# A nanobody against a Niveispirillum plasmid stabilization protein

A tryptophan stands out from a helix of this plasmid stabilization protein from Niveispirillum, and the starting nanobody gathers hydrophobic side chains around it. Every structure and binding effect described here is a computed prediction, not a measurement.

Target sequence: MASYEFSALAEEDALDIWCHIAADRPLAADRMLSRIHQAATRCAAFPGLGRRRLELSDDARVLPVDSYLLIYHAVPTGIIIDRILHAARDIDTEFSE

Starting nanobody: QVQLQESGGGLVQAGGSLRLSCAASGRTDSPFLMAWFRQTPGKEREFVAAINWLSGSTLYADSVKGRLTISRGNAKNTVSLQMNVLKPDDTAVYYCAASYIEGGGTRLYWGQGTQVTVSS

Computed backbone of the complex, before any changes:
């Protein structure tokens, strides 16, 4: 059965996103978190859904979720969510360093 | 279905300490995250602290860093807020919140709140 798991960094990313939004609008924060989990579920069922981004790693795939990018890779049991980054951030810089 | 029950509020003198607790019930699984908010009359509810359940990672509002500490409690699905060096400005109703994975997404649940009053 296909499943998703968050890496330690992705869990921190999700917390950062939730808290940033929740400072003003707690319900909106949880709706964004909900959309991230829904996207992760879809990627677990269809690992090829996100575009391959070889500049990030050999097996990285990226799926946009609102203004965020869900970065993941496939494993035998489903997927691992590696990061959840804001689309305006320099992804190459985050992964190069 | 999910119920959150806060406890530990009360009256304390400035400079003192309190420990708030919140227990989540009504589900067998754990939340994705739990958080504390606070509200003073006439103001919007303010974020205080949050913790990811599995990782234990925490994040705090700038106004409370170094004085308040969120942690997982000893009992199942319980979160605590240790409040040190309390100031009159910390006077508020403190609300517990928990986000659970539900129906392919998440849902946020709230407690009823517990009053914290810090006298000068």
């Amino acid at each position: 059965m296909a499943s998703y798991e968050f890496s330690a960094l992705a869990e921190e990313d999700a917390l950062d996103i939730w808290c940033h939004i929740a400072a003003d609008r707690p319900l909106a924060a949880d709706r964004m978190l909900s959309r991230i989990h829904q996207a992760a579920t879809r990627c677990a069922a269809f690992p090829g859904l996100g575009r391959r981004r070889l500049e990030l790693s050999d097996d990285a795939r990226v799926l946009p979720v609102d203004s965020y990018l869900l970065i993941y890779h496939a494993v035998p049991t489903g997927i691992i969510i590696d990061r959840i980054l804001h689309a305006a951030r320099d992804i190459d810089t985050e992964f190069s360093e | 279905q999910v119920q959150l029950q806060e406890s530990g509020g009360g009256l304390v003198q400035a400079g003192g300490s309190l420990r708030l607790s919140c227990a989540a019930s009504g589900r067998t699984d754990s939340p994705f995250l739990m958080a504390w908010f606070r509200q003073t009359p006439g103001k919007e509810r303010e974020f205080v602290a949050a913790i990811n359940w599995l990782s234990g990672s925490t994040l705090y509002a700038d106004s409370v860093k170094g004085r308040l500490t969120i942690s997982r409690g000893n009992a199942k699905n319980t979160v605590s807020l240790q409040m040190n060096v309390l100031k009159p400005d910390d006077t508020a109703v403190y609300y517990c919140a928990a986000s659970y994975i539900e129906g392919g997404g998440t849902r946020l649940y709230w407690g009823q709140g517990t009053q914290v009053t810090v006298s000068s």

Residues are numbered sequentially along each chain, without an antibody numbering scheme. The tryptophan is the target's Trp18, met by the nanobody's Leu33, Ala35, Phe37, Phe47 and Leu108. CDR2 lies near the target's Glu11 to Cys19, and CDR3 follows a second helix from Asp30 onward. Substitutions are always made in the nanobody, on the best design so far, and the partners they touch belong to the target.

## The loops on either side of the tryptophan

The first design combines Ser57 to Gly with Thr106 to Ser. Ser57 grazes Glu12 and Leu15, while Thr106 hydrogen-bonds to Asp30 and Ser34 and rests against Leu33, Ser34 and His37. Predicted affinity is lower. Gly57 only brushes Leu15, and Ser106 keeps most of the hydrogen bonding but loses the packing against Ser34 and His37. The missing methyl group may matter, though either substitution could be responsible.

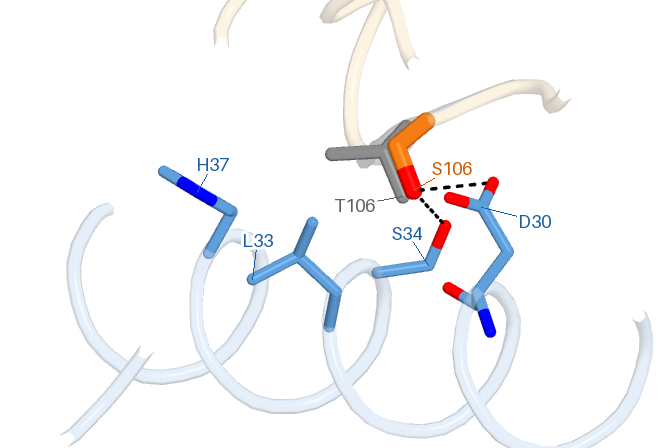
Thr106 to Ser beside Asp30, Leu33, Ser34 and His37, with the old side chain gray, the new one orange and target residues blue. The close-ups each come from a single predicted structure, whose polar contacts are dashed; the text counts only contacts that most of the models share.

Gly104 to Asp is paired with Leu108 to Val. Gly104 makes a backbone hydrogen bond with Gln38, and Leu108 lies against Trp18, Pro26 and Asp30. The design ranks far lower, and the complex cannot be modelled reliably. Valine may be too short to fill the leucine's space, but its effect cannot be separated from the new charge.

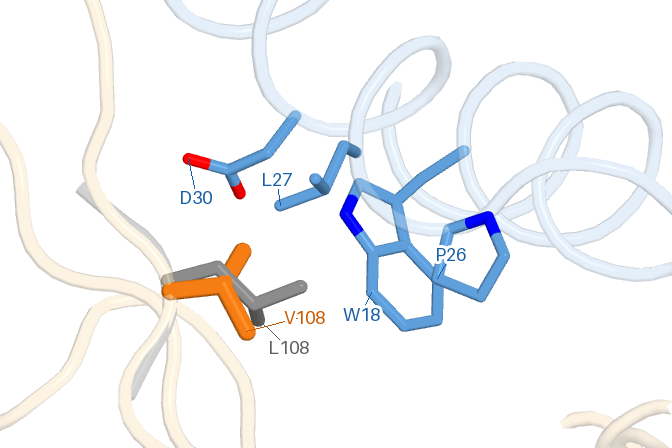
Leu108 to Val, overlaid on the earlier pose, near Trp18, Pro26 and Asp30.

Ser57 to Glu alone changes the residue that skims Glu12 and Leu15. This is a much poorer predicted binder, with no dependable placement on the target. Repulsion from the target's Glu12 and Asp16 is a likely cause.

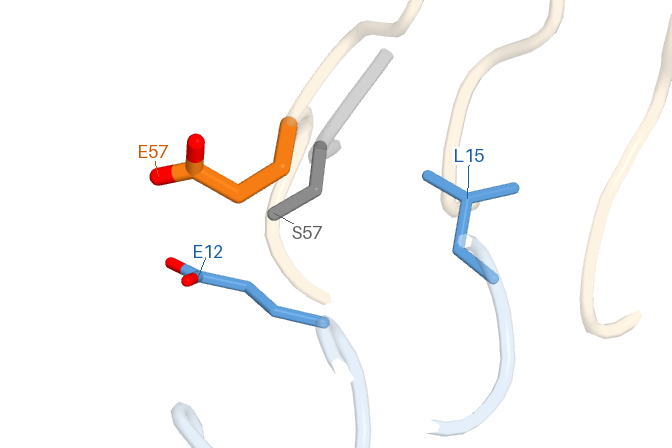
Ser57 to Glu near Glu12 and Leu15.

Ile101 to Val comes with Gly104 to Leu, altering residues that touch His37 and bond to the Gln38 backbone, respectively. Predicted binding is improved, and both are carried forward. Val101 only brushes Tyr4 and His37, and Leu104 keeps the backbone bond, so these contacts do not explain the gain.

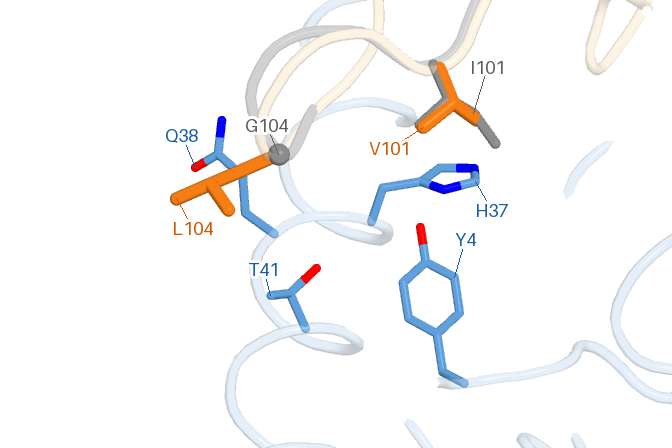
Gly104 to Leu and Ile101 to Val near Tyr4, His37, Gln38 and Thr41.

## The hydrophobic patch and its polar neighbors

Phe32 to Tyr is combined with Arg107 to Gly. Phe32, in CDR1, sits among Phe6, Ala14, Leu33 and His37 of the target, while Arg107 now just grazes Asp30. Predicted affinity is far lower, and no trustworthy complex emerges. A hydroxyl may fit this largely nonpolar patch badly, or glycine may loosen CDR3.

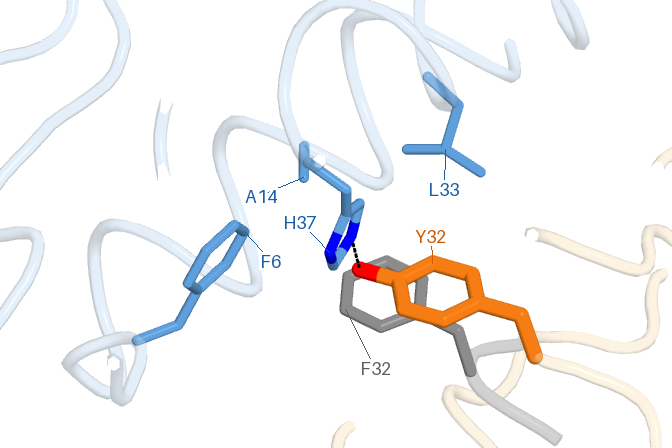
Phe32 to Tyr among Phe6, Ala14, Leu33 and His37.

Phe32 to Met changes the same ring, alongside Ser57 to Gln, where the serine now hydrogen-bonds to Glu12. The design ranks much lower. Met32 touches Leu33 and His37 but loses Phe6 and Ala14, while Gln57 leans on Glu12 and Leu15 without the hydrogen bond. Both losses plausibly contribute.

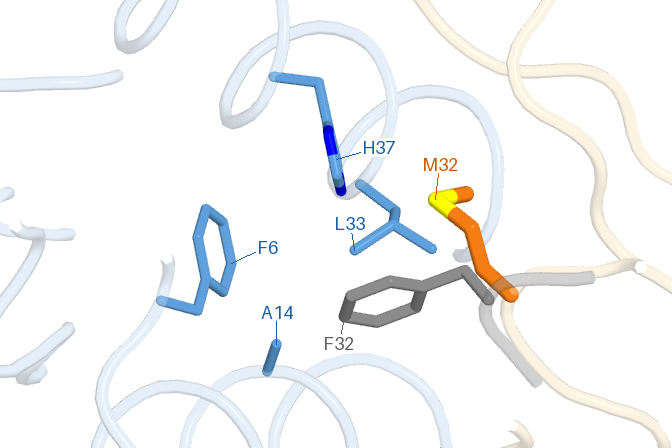
Phe32 to Met among Phe6, Ala14, Leu33 and His37.

Ser99 to Gln and Thr106 to Asp replace hydroxyls that both hydrogen-bond to Asp30. Predicted binding is greatly reduced, and the nanobody's position becomes uncertain. Aspartate would face a like charge and glutamine needs more room, so either could disrupt this region.

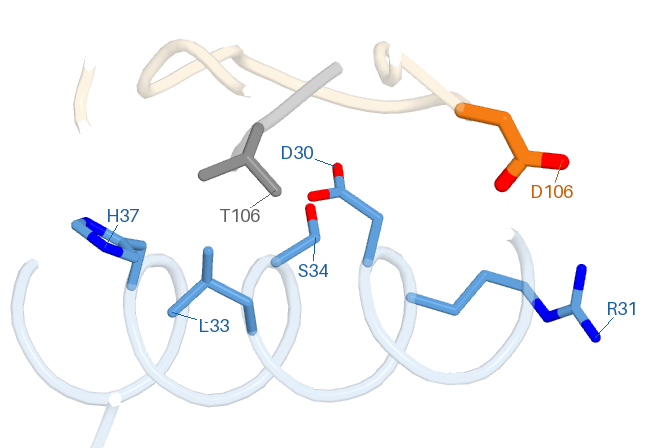
Thr106 to Asp, overlaid on the earlier pose, near Asp30, Leu33, Ser34 and His37.

Ser57 to Arg puts a positive charge in place of the hydroxyl bonded to Glu12. The result is a poorer predicted binder. Arg57 does form salt bridges with Glu12 and Asp16, but the nanobody's Asn52 loses its contact with Glu11. The long side chain may disturb the loop by more than its charge repays.

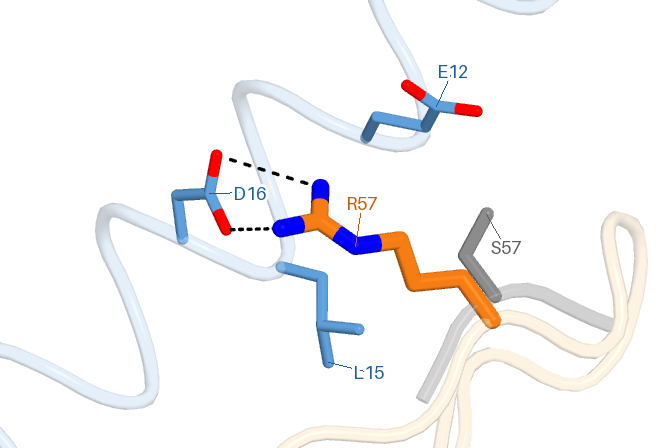
Ser57 to Arg near Glu12, Leu15 and Asp16.

## The edges of the site

Leu54 to Ser accompanies Leu104 to Ser. Leu54 hardly reaches Glu11, and Leu104 holds Gln38 through its backbone. Predicted affinity is higher, making this the best design so far. Ser54 hydrogen-bonds to Glu11, and Ser104 keeps the backbone bond while settling against Gln38 and Thr41. Small polar residues appear to suit these polar edges, though the individual contributions are unknown.

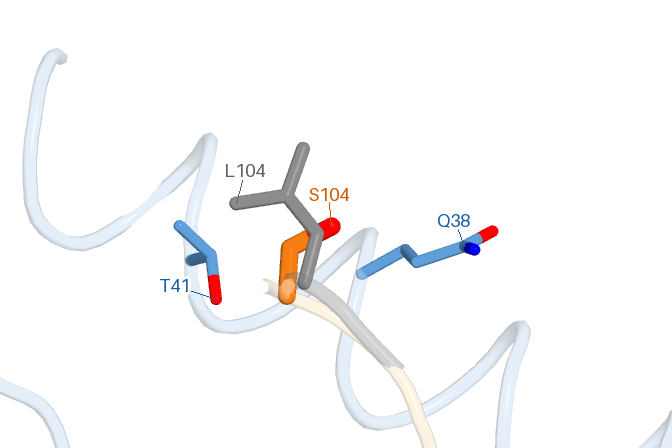
Leu104 to Ser beside Gln38 and Thr41.

Val101 to Phe enlarges a residue in light contact with Tyr4 and His37. The design ranks far lower. Phe101 lies against His37, but the nanobody's Phe32 loses that partner and Ser104 loses its hold on Gln38. The ring probably crowds out better contacts.

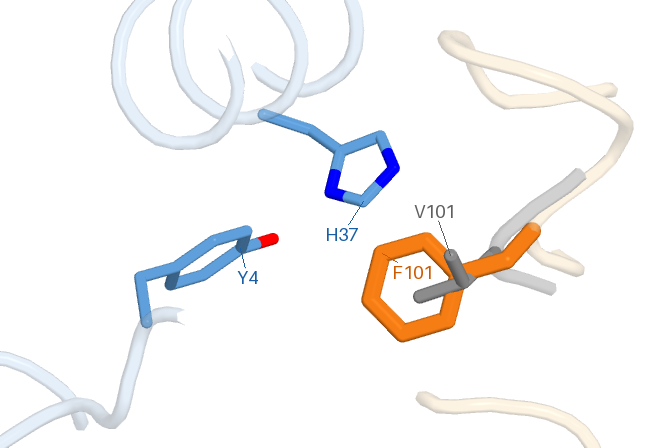
Val101 to Phe near Tyr4 and His37.

Ser54 to Ile and Ser104 to Gly remove the hydroxyl bonded to Glu11 and the side chain touching Gln38 and Thr41. Predicted binding is sharply reduced. Ile54 meets Glu11 without a hydrogen bond, and Gly104 retains only the backbone bond. The result supports the serines as a pair.

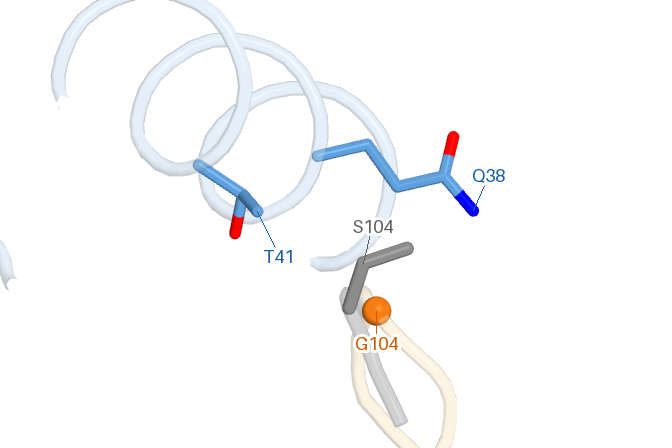
Ser104 to Gly beside Gln38 and Thr41.

Ser55 to Gln is joined by Leu108 to Lys. Ser55 grazes Glu11, while Leu108 rests on Asp30 and bonds to it through the backbone. This is a far poorer predicted binder, with no reliable arrangement of the two proteins. Lysine may be unwelcome near the nonpolar Trp18 and Pro26, although the glutamine could also be at fault.

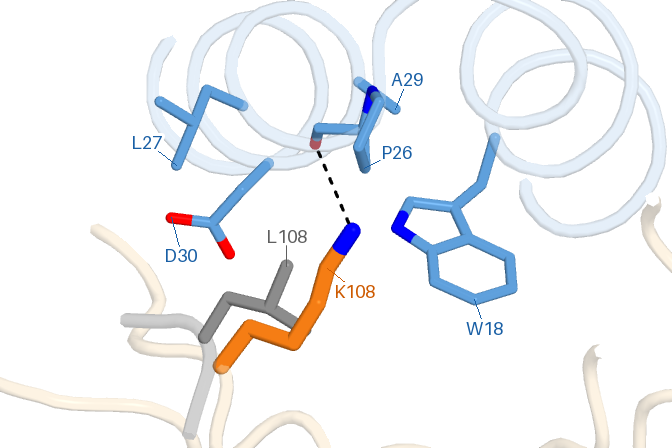
Leu108 to Lys near Trp18, Pro26 and Asp30.

## The acidic residues of the two helices

Leu59 to Arg changes a residue lying across Leu15, Asp16 and Cys19. The design ranks higher and becomes the best design so far. Arg59 keeps the contacts with Leu15 and Cys19 and adds salt bridges to Glu12 and Asp16. Its hydrocarbon stem seems to do the leucine's work while its tip pairs with the acids. Arginine at position 57 reached the same acids without benefit, so placement appears to matter as much as charge.

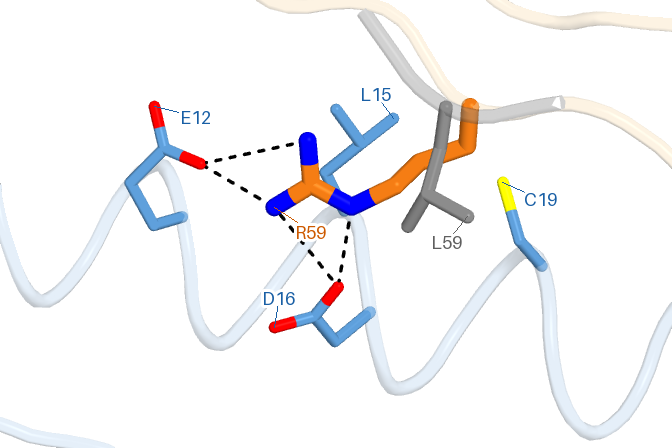
Leu59 to Arg beside Glu12, Leu15, Asp16 and Cys19.

Arg59 to Leu, with Ser104 to Gly, alters the partner of those acids and the residue against Gln38 and Thr41. Predicted affinity is much lower. The salt bridges vanish, and Gly104 keeps only its backbone bond to Gln38. The drop exceeds the earlier gain from arginine, suggesting that Ser104 also contributes.

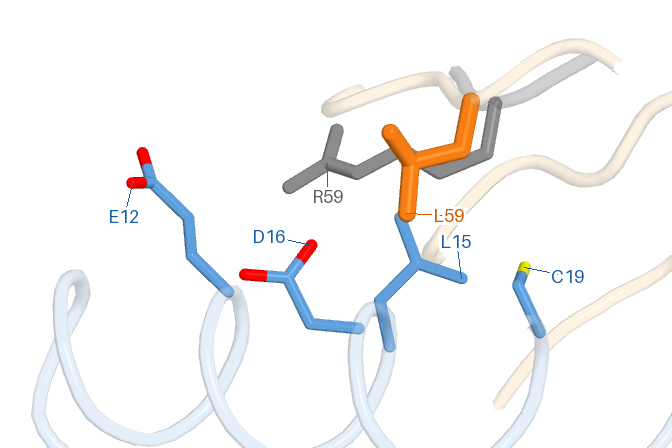
Arg59 to Leu beside Glu12, Leu15, Asp16 and Cys19.

Ser99 to Gly alone removes a hydroxyl bonded to Asp30. Predicted binding is greatly reduced. Gly99 makes no lasting contact, and the nanobody's Phe32 loses Phe6, Ala14 and His37. The serine probably helps position the neighboring loop as well as supplying its own bond.

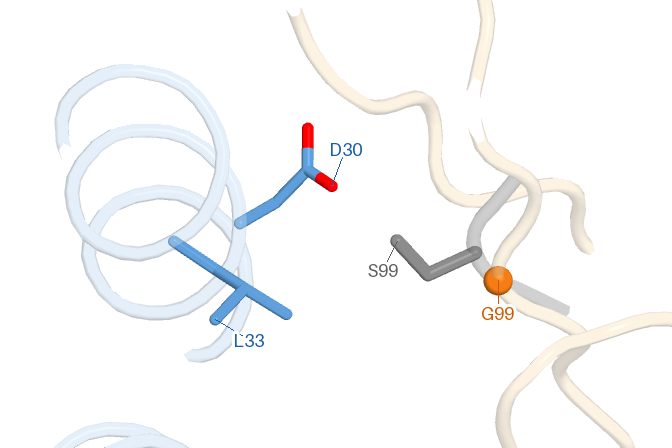
Ser99 to Gly near Asp30 and Leu33.

Ser54 to Arg replaces the hydroxyl bonded to Glu11. Predicted binding is essentially unchanged, and the serine stays. Arg54 forms a salt bridge with Glu11 and a hydrogen bond to the Phe6 backbone. Either polar partner seems adequate for Glu11.

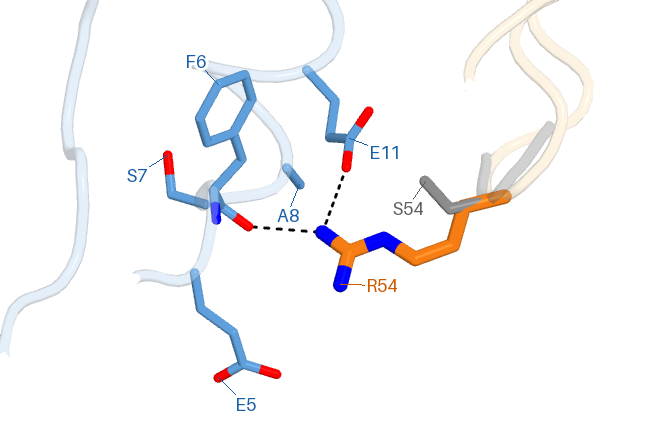
Ser54 to Arg near Phe6 and Glu11.

Ser57 to Asn is combined with Arg59 to Leu, changing the hydrogen bond to Glu12 and the salt bridges to Glu12 and Asp16. The design ranks lower. Asn57 only skims Glu12 and Leu15, Leu59 cannot pair with the acids, and the nanobody's Asn52 loses its hydrogen bond to Glu11. Losing the arginine may be enough to explain the decline.

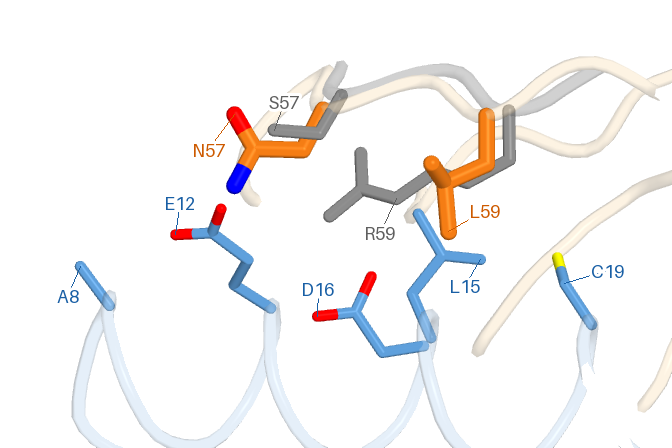
Arg59 to Leu and Ser57 to Asn near Glu12, Leu15, Asp16 and Cys19.

## What the target wants from a binder

The best design overall carries Leu54 to Ser, Leu59 to Arg, Ile101 to Val and Gly104 to Ser. It is a far better predicted binder than the starting nanobody, and its interface is modelled with confidence.

Best design: QVQLQESGGGLVQAGGSLRLSCAASGRTDSPFLMAWFRQTPGKEREFVAAINWSSGSTRYADSVKGRLTISRGNAKNTVSLQMNVLKPDDTAVYYCAASYVEGSGTRLYWGQGTQVTVSS

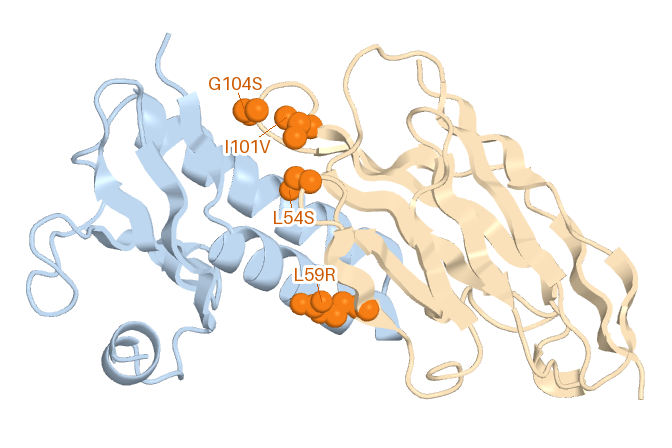
The whole complex, with the target pale blue, the nanobody pale orange and the side chains that differ from the start as orange spheres.

The predictions favor a hydrophobic center with well-placed polar groups around it. The nanobody's Leu33, Ala35, Phe37 and Phe47 cover the target's Trp18, and Trp110 meets Pro26, although none of these was varied. Phe32 and Leu108 appear worth keeping, but were only replaced alongside other substitutions.

The target's acidic residues favor arginine at nanobody position 59, serine at 57, and serine or arginine at 54. Along the second helix, the predictions favor the small hydroxyl residues Ser99 and Thr106 at the target's Asp30, and Ser104 against Gln38 and Thr41, with a compact valine at 101.

They argue against negative charge beside the target's acids, long side chains at 57, an aromatic ring at 101 and glycine at 99. A new contact appears to help most when it leaves the existing ones in place.